# Antibody changes against translation initiation factor 1A

The target is the S1-like domain of translation initiation factor 1A from Aeropyrum pernix.

Target sequence: GEMPLPSEDEGTMLCIVQRVVGAGFLEVLCTDGEVYMARIPGKMRRRVWMREGDVVLFLPWGTADKKGEVVYRYL

Starting antibody Fv, with VH and VL each numbered sequentially: VH: QVQLVQSGAEVKKPGSSVKVSCKASGGSFDKSLISWVRQAPGQGLEYLGYIFPLPGVTNYNEKFKGRVTITADKSTSTAYMELSSLRSEDTAVYYCARSILSVKEGYSNFGVWGQGTMVTVSS VL: DVVMTQSPLSLPVTLGQPASISCRSSQSLVRSSGNNYLNWFQQRPGQSPRRLIYKASNRDSGVPDRFSGSGSGTDFTLKISRVEAEDVGVYYCMQHVKLPYTFGQGTKLEIK

Modelled complex:
Amino acid sequence: GEMPLPSEDEGTMLCIVQRVVGAGFLEVLCTDGEVYMARIPGKMRRRVWMREGDVVLFLPWGTADKKGEVVYRYL
Amino acid sequence: QVQLVQSGAEVKKPGSSVKVSCKASGGSFDKSLISWVRQAPGQGLEYLGYIFPLPGVTNYNEKFKGRVTITADKSTSTAYMELSSLRSEDTAVYYCARSILSVKEGYSNFGVWGQGTMVTVSS
Amino acid sequence: DVVMTQSPLSLPVTLGQPASISCRSSQSLVRSSGNNYLNWFQQRPGQSPRRLIYKASNRDSGVPDRFSGSGSGTDFTLKISRVEAEDVGVYYCMQHVKLPYTFGQGTKLEIK
């Protein structure tokens, strides 16, 4: 199927899950070399099991607290 | 111990293409960025682009867009760089280098380099 | 593109004396983490580049402690406290804060 890719225009990037934090959050290391706190959307939480080492597509919110959300989990 | 081994030297004519391979051993290929850098004789280093083999995402230096294609074969842990429409100024040593995005090691950029592949473009 | 400027481009040094190489970037290399995304590489004659310093000041495994990196933002320095014969080669800084990654012109270190 169609797999989303990182887009500079949309501000998305590839990241690796460093740690599962709990309560729907992951700590991710991204291709810009930085670590972010990533929220797993509720729909995705019910259907996708996330673990350390998974590759995800991440959209940073652009805030100083370095948070954003998971857009996609690659297999 | 992570190691990058590149294909051998090539002599090419202007207008042709070359495809250089870079085989990785030791470590997770799927979760590494493999970058390509070149060095013309007696000159500095110039970045060409990268591939992140999982999921096959590439990024190219716009200076070379349209002429550089970077690919990966996960089953053999090998990345490839193809440069087309070769000119004499493309004569250089081509290197691959590895960046690691891993749970264990964190982020490590250009920590491992291949031995280099000399590409000579001459009539 | 981020422009990386090294000085000097040629650095003759007497054995046992210190050496200092400057690298300046056209824009800041620091991100919100406080990390500076600047690496230093050594290229000995006929060899591939070897990373010496990552994130401006961290020595790579196996690199002698006579090598040190410092600086932040746009100004960075590589120092060798006592130059040895094996240090001959070309030294490059590289930014990896913004694609395409770019290198300085190189500094050729040689024993006079």
């Amino acid at each position: 199927g169609e797999m989303p890719l990182p887009s500079e225009d949309e501000g998305t990037m590839l990241c690796i899950v460093q740690r599962v934090v709990g309560a729907g959050f992951l700590e991710v290391l991204c291709t810009d070399g930085e670590v972010y706190m990533a929220r797993i959307p509720g729909k995705m939480r019910r259907r996708v099991w996330m673990r350390e080492g998974d590759v995800v597509l991440f959209l940073p919110w652009g805030t100083a607290d370095k948070k954003g959300e998971v857009v996609y989990r690659y297999l | 111990q992570v190691q990058l081994v590149q294909s051998g030297a090539e002599v090419k004519k202007p207008g042709s293409s070359v495809k250089v391979s870079c085989k990785a051993s030791g470590g997770s290929f799927d979760k590494s960025l493999i970058s390509w850098v070149r060095q013309a004789p007696g000159q500095g280093l110039e970045y060409l682009g990268y591939i992140f083999p999982l999921p096959g995402v590439t990024n190219y230096n716009e200076k070379f867009k349209g002429r550089v294609t970077i690919t990966a074969d996960k089953s053999t842990s090998t990345a490839y760089m193809e440069l087309s429409s070769l000119r004499s100024e493309d004569t250089a040593v081509y290197y691959c280098a590895r960046s690691i995005l891993s749970v264990k090691e964190g982020y490590s950029n250009f920590g491992v380099w291949g031995q280099g592949t000399m590409v000579t473009v001459s009539s | 593109d981020v422009v990386m400027t090294q000085s000097p481009l040629s650095l003759p040094v007497t054995l046992g004396q210190p050496a200092s190489i400057s690298c300046r970037s056209s824009q800041s290399l620091v991100r919100s983490s406080g990390n500076n995304y600047l690496n230093w590489f050594q290229q000995r004659p006929g060899q591939s580049p070897r990373r010496l310093i990552y994130k401006a000041s961290n020595r790579d495994s196996g690199v002698p402690d006579r090598f040190s990196g410092s600086g932040s933002g746009t100004d960075f320095t590589l120092k060798i406290s006592r130059v040895e014969a094996e240090d001959v080669g070309v030294y490059y800084c590289m930014q990896h804060v913004k694609l395409p990654y770019t290198f300085g012109q190189g500094t050729k270190l040689e024993i006079k």

However plausible, the structures and binding effects described here are computed, not measured.

## Trial 1: VH P to A at position 55 and V to N at position 103

Is the variant with VH A55 and N103 a poorer binder than the parent sequence?

Prediction: Yes, a poorer binder. In the parent sequence, P55 in CDR-H2 rests against target M3, L14 and Y74, while V103 in CDR-H3 meets target Q18 and E52. The variant cannot be placed reliably, and neither change can be blamed alone. Both are dropped.

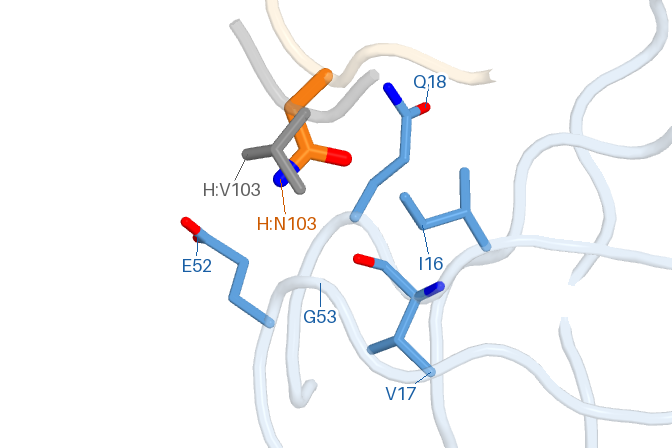
VH V to N at position 103 near target Q18 and E52, with the old side chain gray, the new one orange and target residues blue. Only one of the repeated predictions is pictured each time, with dashes for its possible hydrogen bonds; the text follows the consensus of the predictions, so the two can differ.

## Trial 2: VL Y to S at position 37 and Y to T at position 101

Is binding worse or better with VL S37 and T101?

Prediction: Neither; about the same. Y37 in CDR-L1 packs against and hydrogen-bonds to target G33 and E34, while Y101 in CDR-L3 grazes target T31. Neither smaller replacement holds a contact. The binder shifts, and a new bond from the VH L101 backbone to target Q18 may help compensate. The parent sequence stays.

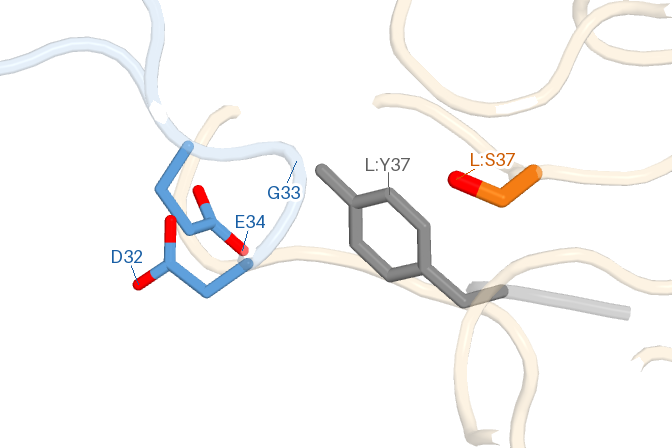
VL Y to S at position 37, beside target D32, G33 and E34.

## Trial 3: VH P to N at position 55

Is binding impaired by VH N55?

Prediction: Yes, impaired. A polar amide may suit target M3, L14 and Y74 less well than the proline ring does in this parent sequence, but no dependable structure supports that inference. P55 stays.

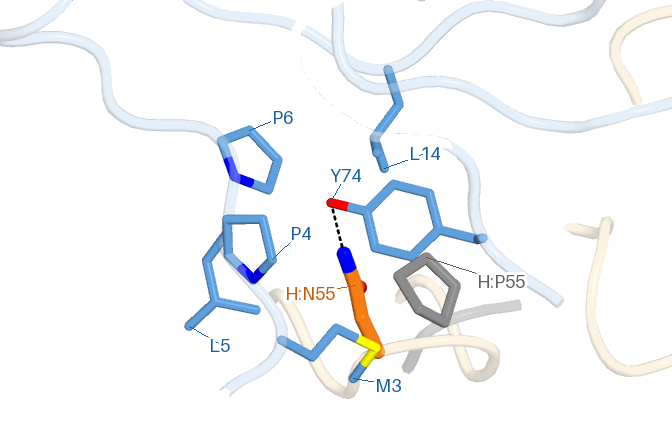
VH P to N at position 55, near target M3, L14 and Y74.

## Trial 4: VH S to N at position 102

What does VH N102 do to complex formation?

Prediction: Complex formation is disfavoured. S102 in CDR-H3 only brushes target I16, Q18 and L29. The variant's placement is uncertain, so contacts do not explain the decline. The change is discarded.

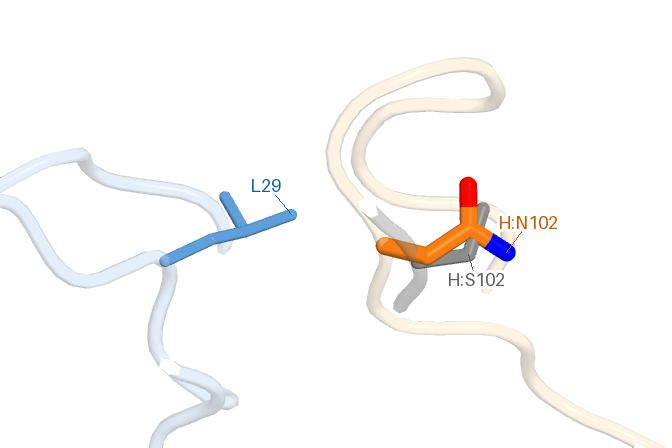
VH S to N at position 102, with target L29.

## Trial 5: VH G to F at position 106

Might you tell me whether VH F106 makes this a weaker binder?

Prediction: Yes, a weaker binder. G106 in CDR-H3 just reaches target L29. A bulky ring could crowd the interface or restrict a loop shape that glycine permits, though no reliable pose shows either. G106 remains.

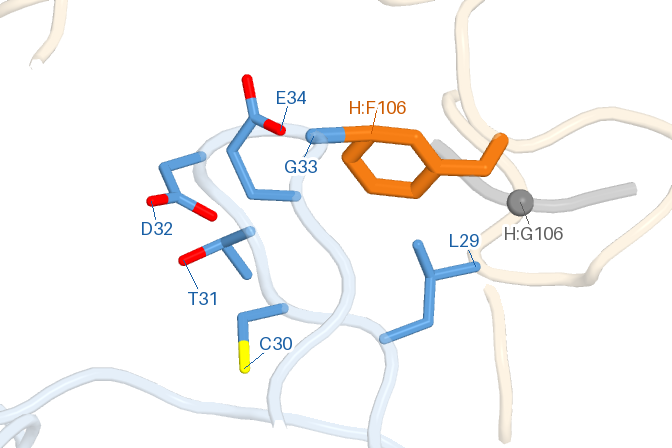
VH G to F at position 106 near target L29 through E34, with the old binder laid onto the new pose.

## Trial 6: VL Y to Q at position 37 and H to Y at position 96

Could you tell me how binding shifts, if at all, with VL Q37 and Y96?

Prediction: It shifts upward. Where Y37 engages target G33 and E34, Q37 hydrogen-bonds to the target D32 backbone and lies against D32 and G33. In CDR-L3, H96 has no lasting contact, whereas Y96 lightly meets target T31 and D32. VL Y101 also gains a bond to the target T31 backbone. Glutamine's flexible amide may suit this stretch of backbone, but the gain belongs to the pair. Both changes enter the parent sequence.

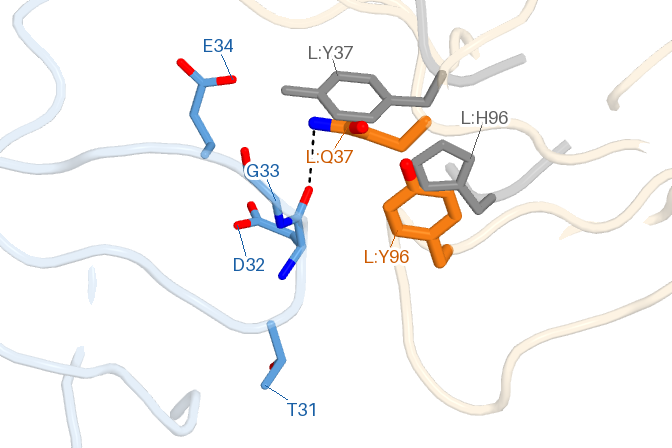
VL Y to Q at position 37 and H to Y at position 96, beside target T31 through E34.

## Trial 7: VH P to A at position 55

Is the VH A55 variant a poorer binder than the parent sequence?

Prediction: No, a roughly equivalent binder. Alanine keeps proline's packing against target V55 and Y74, suggesting that a small nonpolar group suffices here. VL K98 gains a salt bridge to target E8, while VH Y107 loses its packing with target L29. The change is not kept.

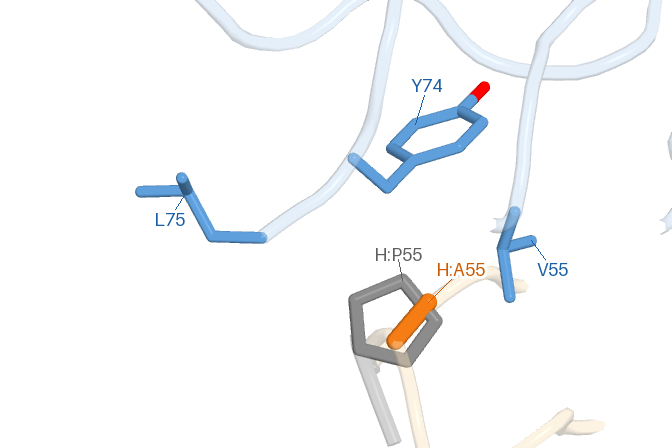
VH P to A at position 55, near target V55, Y74 and L75.

## Trial 8: VH L to F at position 101

Is binding worse or better with VH F101?

Prediction: Slightly better. L101 in CDR-H3 sits against target I16 and L29. F101 retains these and extends to target L14, C15, C30 and T31. The broader ring probably covers this largely hydrophobic patch more fully. F101 is carried forward.

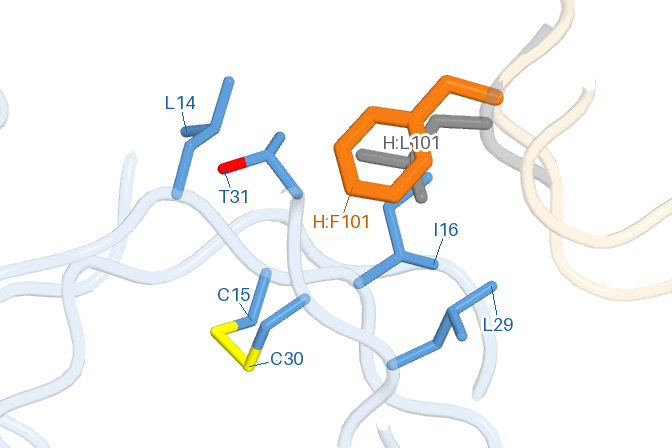
VH L to F at position 101, with target L14, I16, L29 and T31.

## Trial 9: VH Y to I at position 50

Is binding impaired by VH I50?

Prediction: Yes, greatly impaired. Y50 in CDR-H2 leans on target L14. The shorter, branched isoleucine may lack the ring's reach or its support for neighbouring loops, although the variant yields no trustworthy pose. Y50 stays.

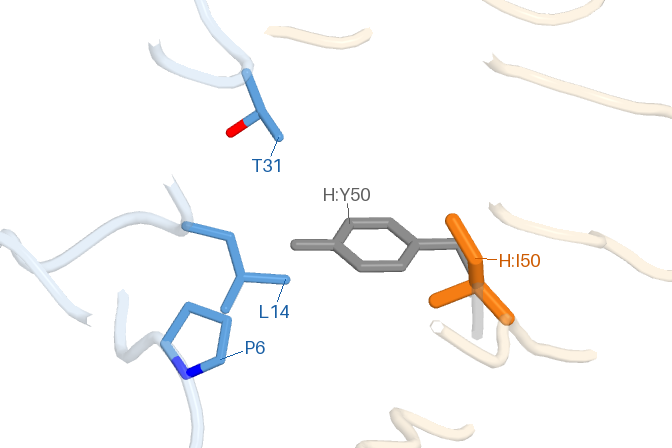
VH Y to I at position 50, near target P6, L14 and T31.

## Trial 10: VH P to N at position 55

What does VH N55 do to complex formation in the current parent sequence?

Prediction: Complex formation is essentially unaffected. Proline's packing against target V55 and Y74 fades to a light touch with asparagine. New hydrogen bonds, from VH N59 to the target P6 backbone and from the VH V103 backbone to target Q18, may offset this. P55 is retained.

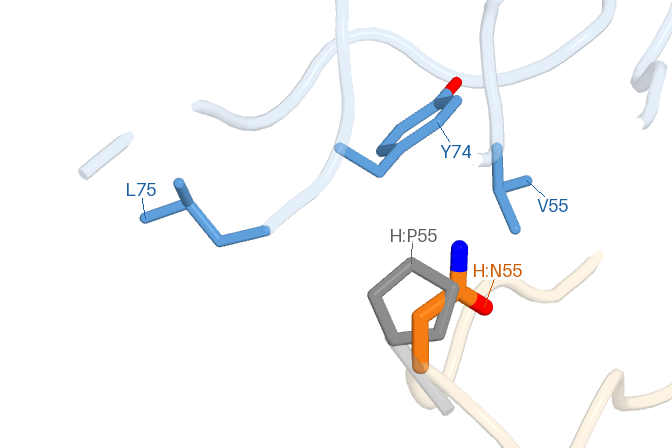
VH P to N at position 55, beside target V55, Y74 and L75.

## Trial 11: VL Q to Y at position 37

Might you tell me whether restoring VL Y37 makes this a weaker binder?

Prediction: Yes, a far weaker binder. Tyrosine keeps glutamine's contacts with target D32 and even adds a hydrogen bond. However, VH Y50, P55 and V57 lose their packing with target L14, V55 and P6, respectively. The larger ring, now alongside VL Y96, may tilt CDR-H2 away. This reversal isolates the value of Q37 in this parent sequence, and Q37 stays.

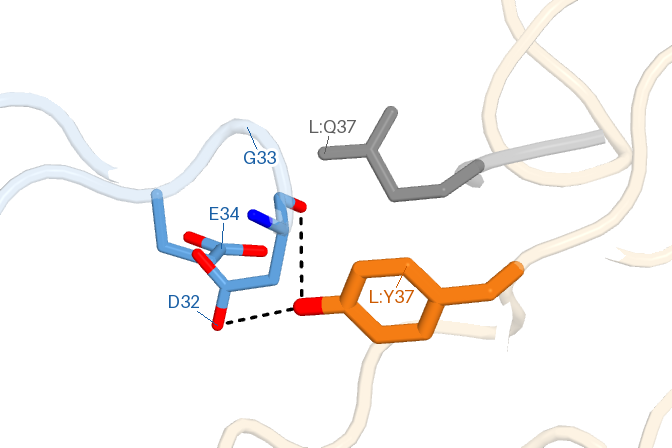
VL Q to Y at position 37, with target D32, G33 and E34.

## Trial 12: VH S to M at position 102

Could you tell me how binding shifts, if at all, with VH M102?

Prediction: It shifts upward. Serine only skims target I16 and L29, whereas methionine settles against I16. The backbones of VH F101 and V103 gain hydrogen bonds to target Q18, although F101 gives up target L14 and C15. A flexible nonpolar chain plausibly suits I16 better than serine or the earlier asparagine does. M102 joins the parent sequence.

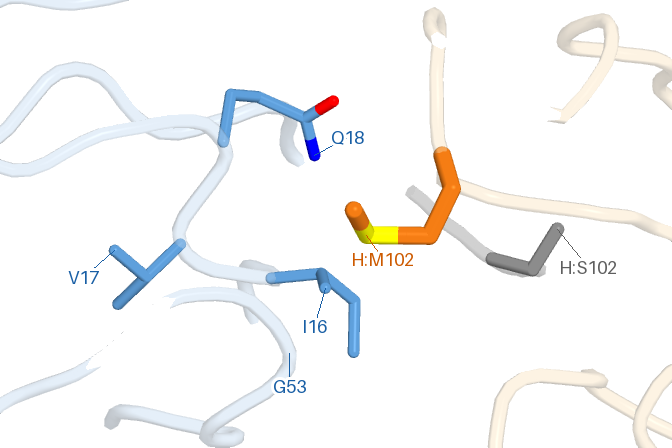
VH S to M at position 102, near target I16, Q18 and G53.

## Trial 13: VH Y to F at position 107

Is the VH F107 variant a poorer binder than the parent sequence?

Prediction: Yes, a much poorer binder. Without its hydroxyl, this CDR-H3 ring still meets target L29 and adds G33, so local contacts do not explain the drop. The cause may lie in CDR-H2, where VH Y50, F52 and P55 lose packing with target L14, T31 and V55, respectively. Y107 remains.

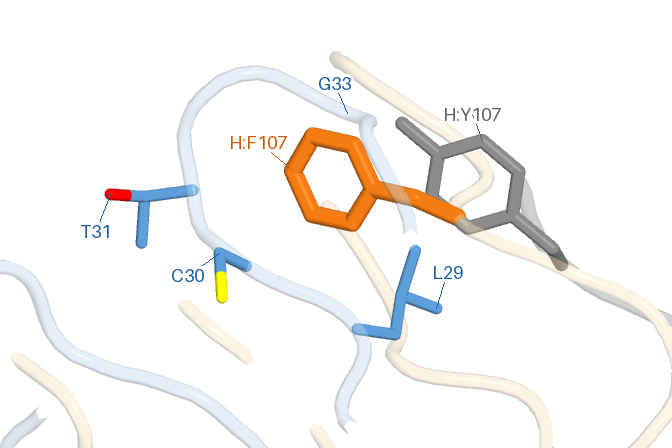
VH Y to F at position 107, beside target L29 and G33.

## Trial 14: VH L to T at position 33

Is binding worse or better with VH T33?

Prediction: Slightly worse. L33 in CDR-H1 makes glancing contact with target T31, which the shorter threonine does not sustain. Losing so marginal a contact could account for the small cost. The change is dropped.

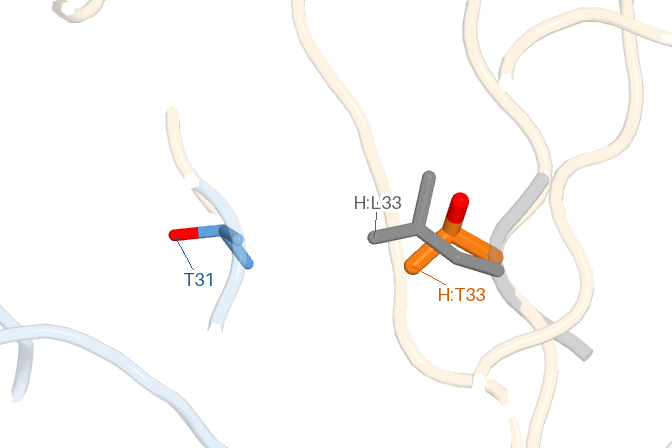
VH L to T at position 33, with target T31.

## Trial 15: VH P to N at position 55

Is binding impaired by VH N55 now that VH M102 is present?

Prediction: Yes, severely impaired. Asparagine keeps proline's packing with target Y74 but not V55. VH Y50 also loses target L14, and VH F52 loses target I16 and T31. Since the same change is neutral in trial 10, the value of proline's rigid ring seems to depend on how the rest of the binder sits. P55 stays.

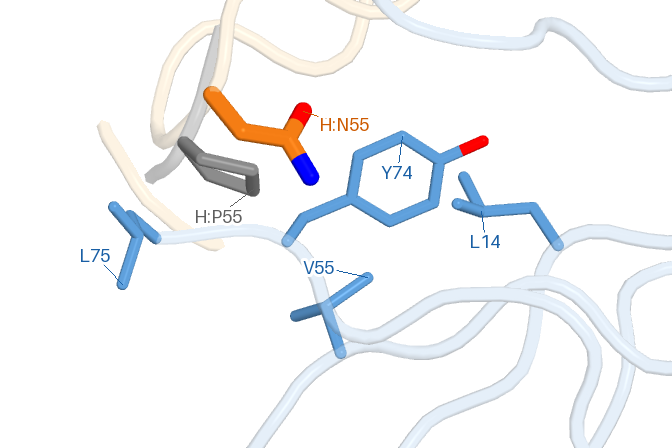
VH P to N at position 55, near target L14, V55 and Y74.

## Trial 16: VH V to Y at position 103 and VL L to Q at position 99

What do VH Y103 and VL Q99 do to complex formation?

Prediction: Complex formation is strongly disfavoured. The V103 backbone bond to target Q18 gives way to Y103 packing against target Q18 and E52 and hydrogen-bonding to E52. In CDR-L3, L99 hardly reaches target E8 and T31, while Q99 rests on E8 and bonds to it through its own backbone. Meanwhile, VH F101 loses its bond to target Q18, and VH K104 its packing with target E52. These losses may outweigh the gains, but neither change is tested alone. Both are discarded.

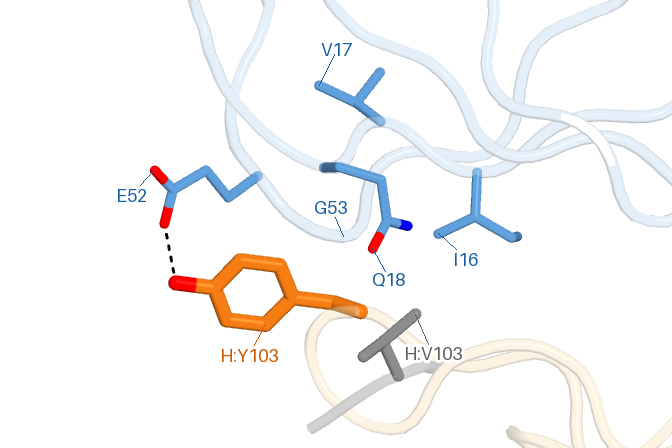
VH V to Y at position 103 near target Q18 and E52, with the old binder laid onto the new pose.

## What does this target want from a binder?

The best design carries VH F101 and M102 with VL Q37 and Y96. It is predicted to bind far better than the start, with moderate confidence in the modelled interface.

Final sequence: VH: QVQLVQSGAEVKKPGSSVKVSCKASGGSFDKSLISWVRQAPGQGLEYLGYIFPLPGVTNYNEKFKGRVTITADKSTSTAYMELSSLRSEDTAVYYCARSIFMVKEGYSNFGVWGQGTMVTVSS VL: DVVMTQSPLSLPVTLGQPASISCRSSQSLVRSSGNNQLNWFQQRPGQSPRRLIYKASNRDSGVPDRFSGSGSGTDFTLKISRVEAEDVGVYYCMQYVKLPYTFGQGTKLEIK

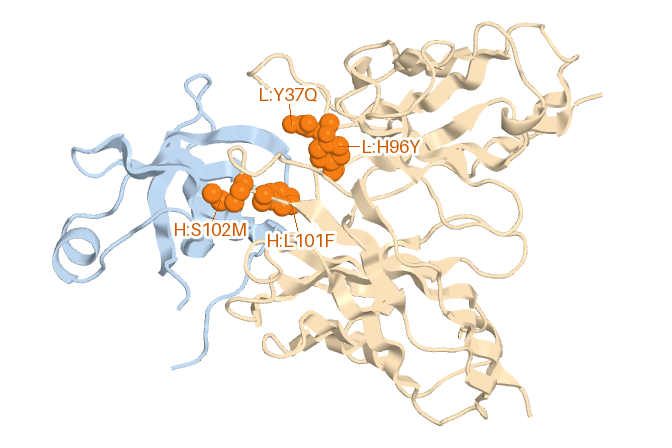
The whole final complex, with the target pale blue, the binder pale orange and side chains that differ from the start as orange spheres.

The predictions favour nonpolar coverage of target L14, I16 and L29. CDR-H3 supplies aromatic VH F101 and Y107 and flexible M102, with backbone bonds to target Q18. CDR-H2 adds aromatic VH Y50 and F52, while compact P55 meets target V55 and Y74.

Along target T31 through E34, they favour polar partners: the amide of VL Q37, accompanied by Y96, hydrogen bonds from VL S33, N35 and Y101, and a salt bridge from VL R31.

They argue against isoleucine at VH 50, asparagine at VH 102, phenylalanine at VH 106 or 107, and restoring VL Y37 alongside Y96. Asparagine at VH 55 is neutral at best. New local contacts are a poor guide to predicted binding when established packing is lost elsewhere.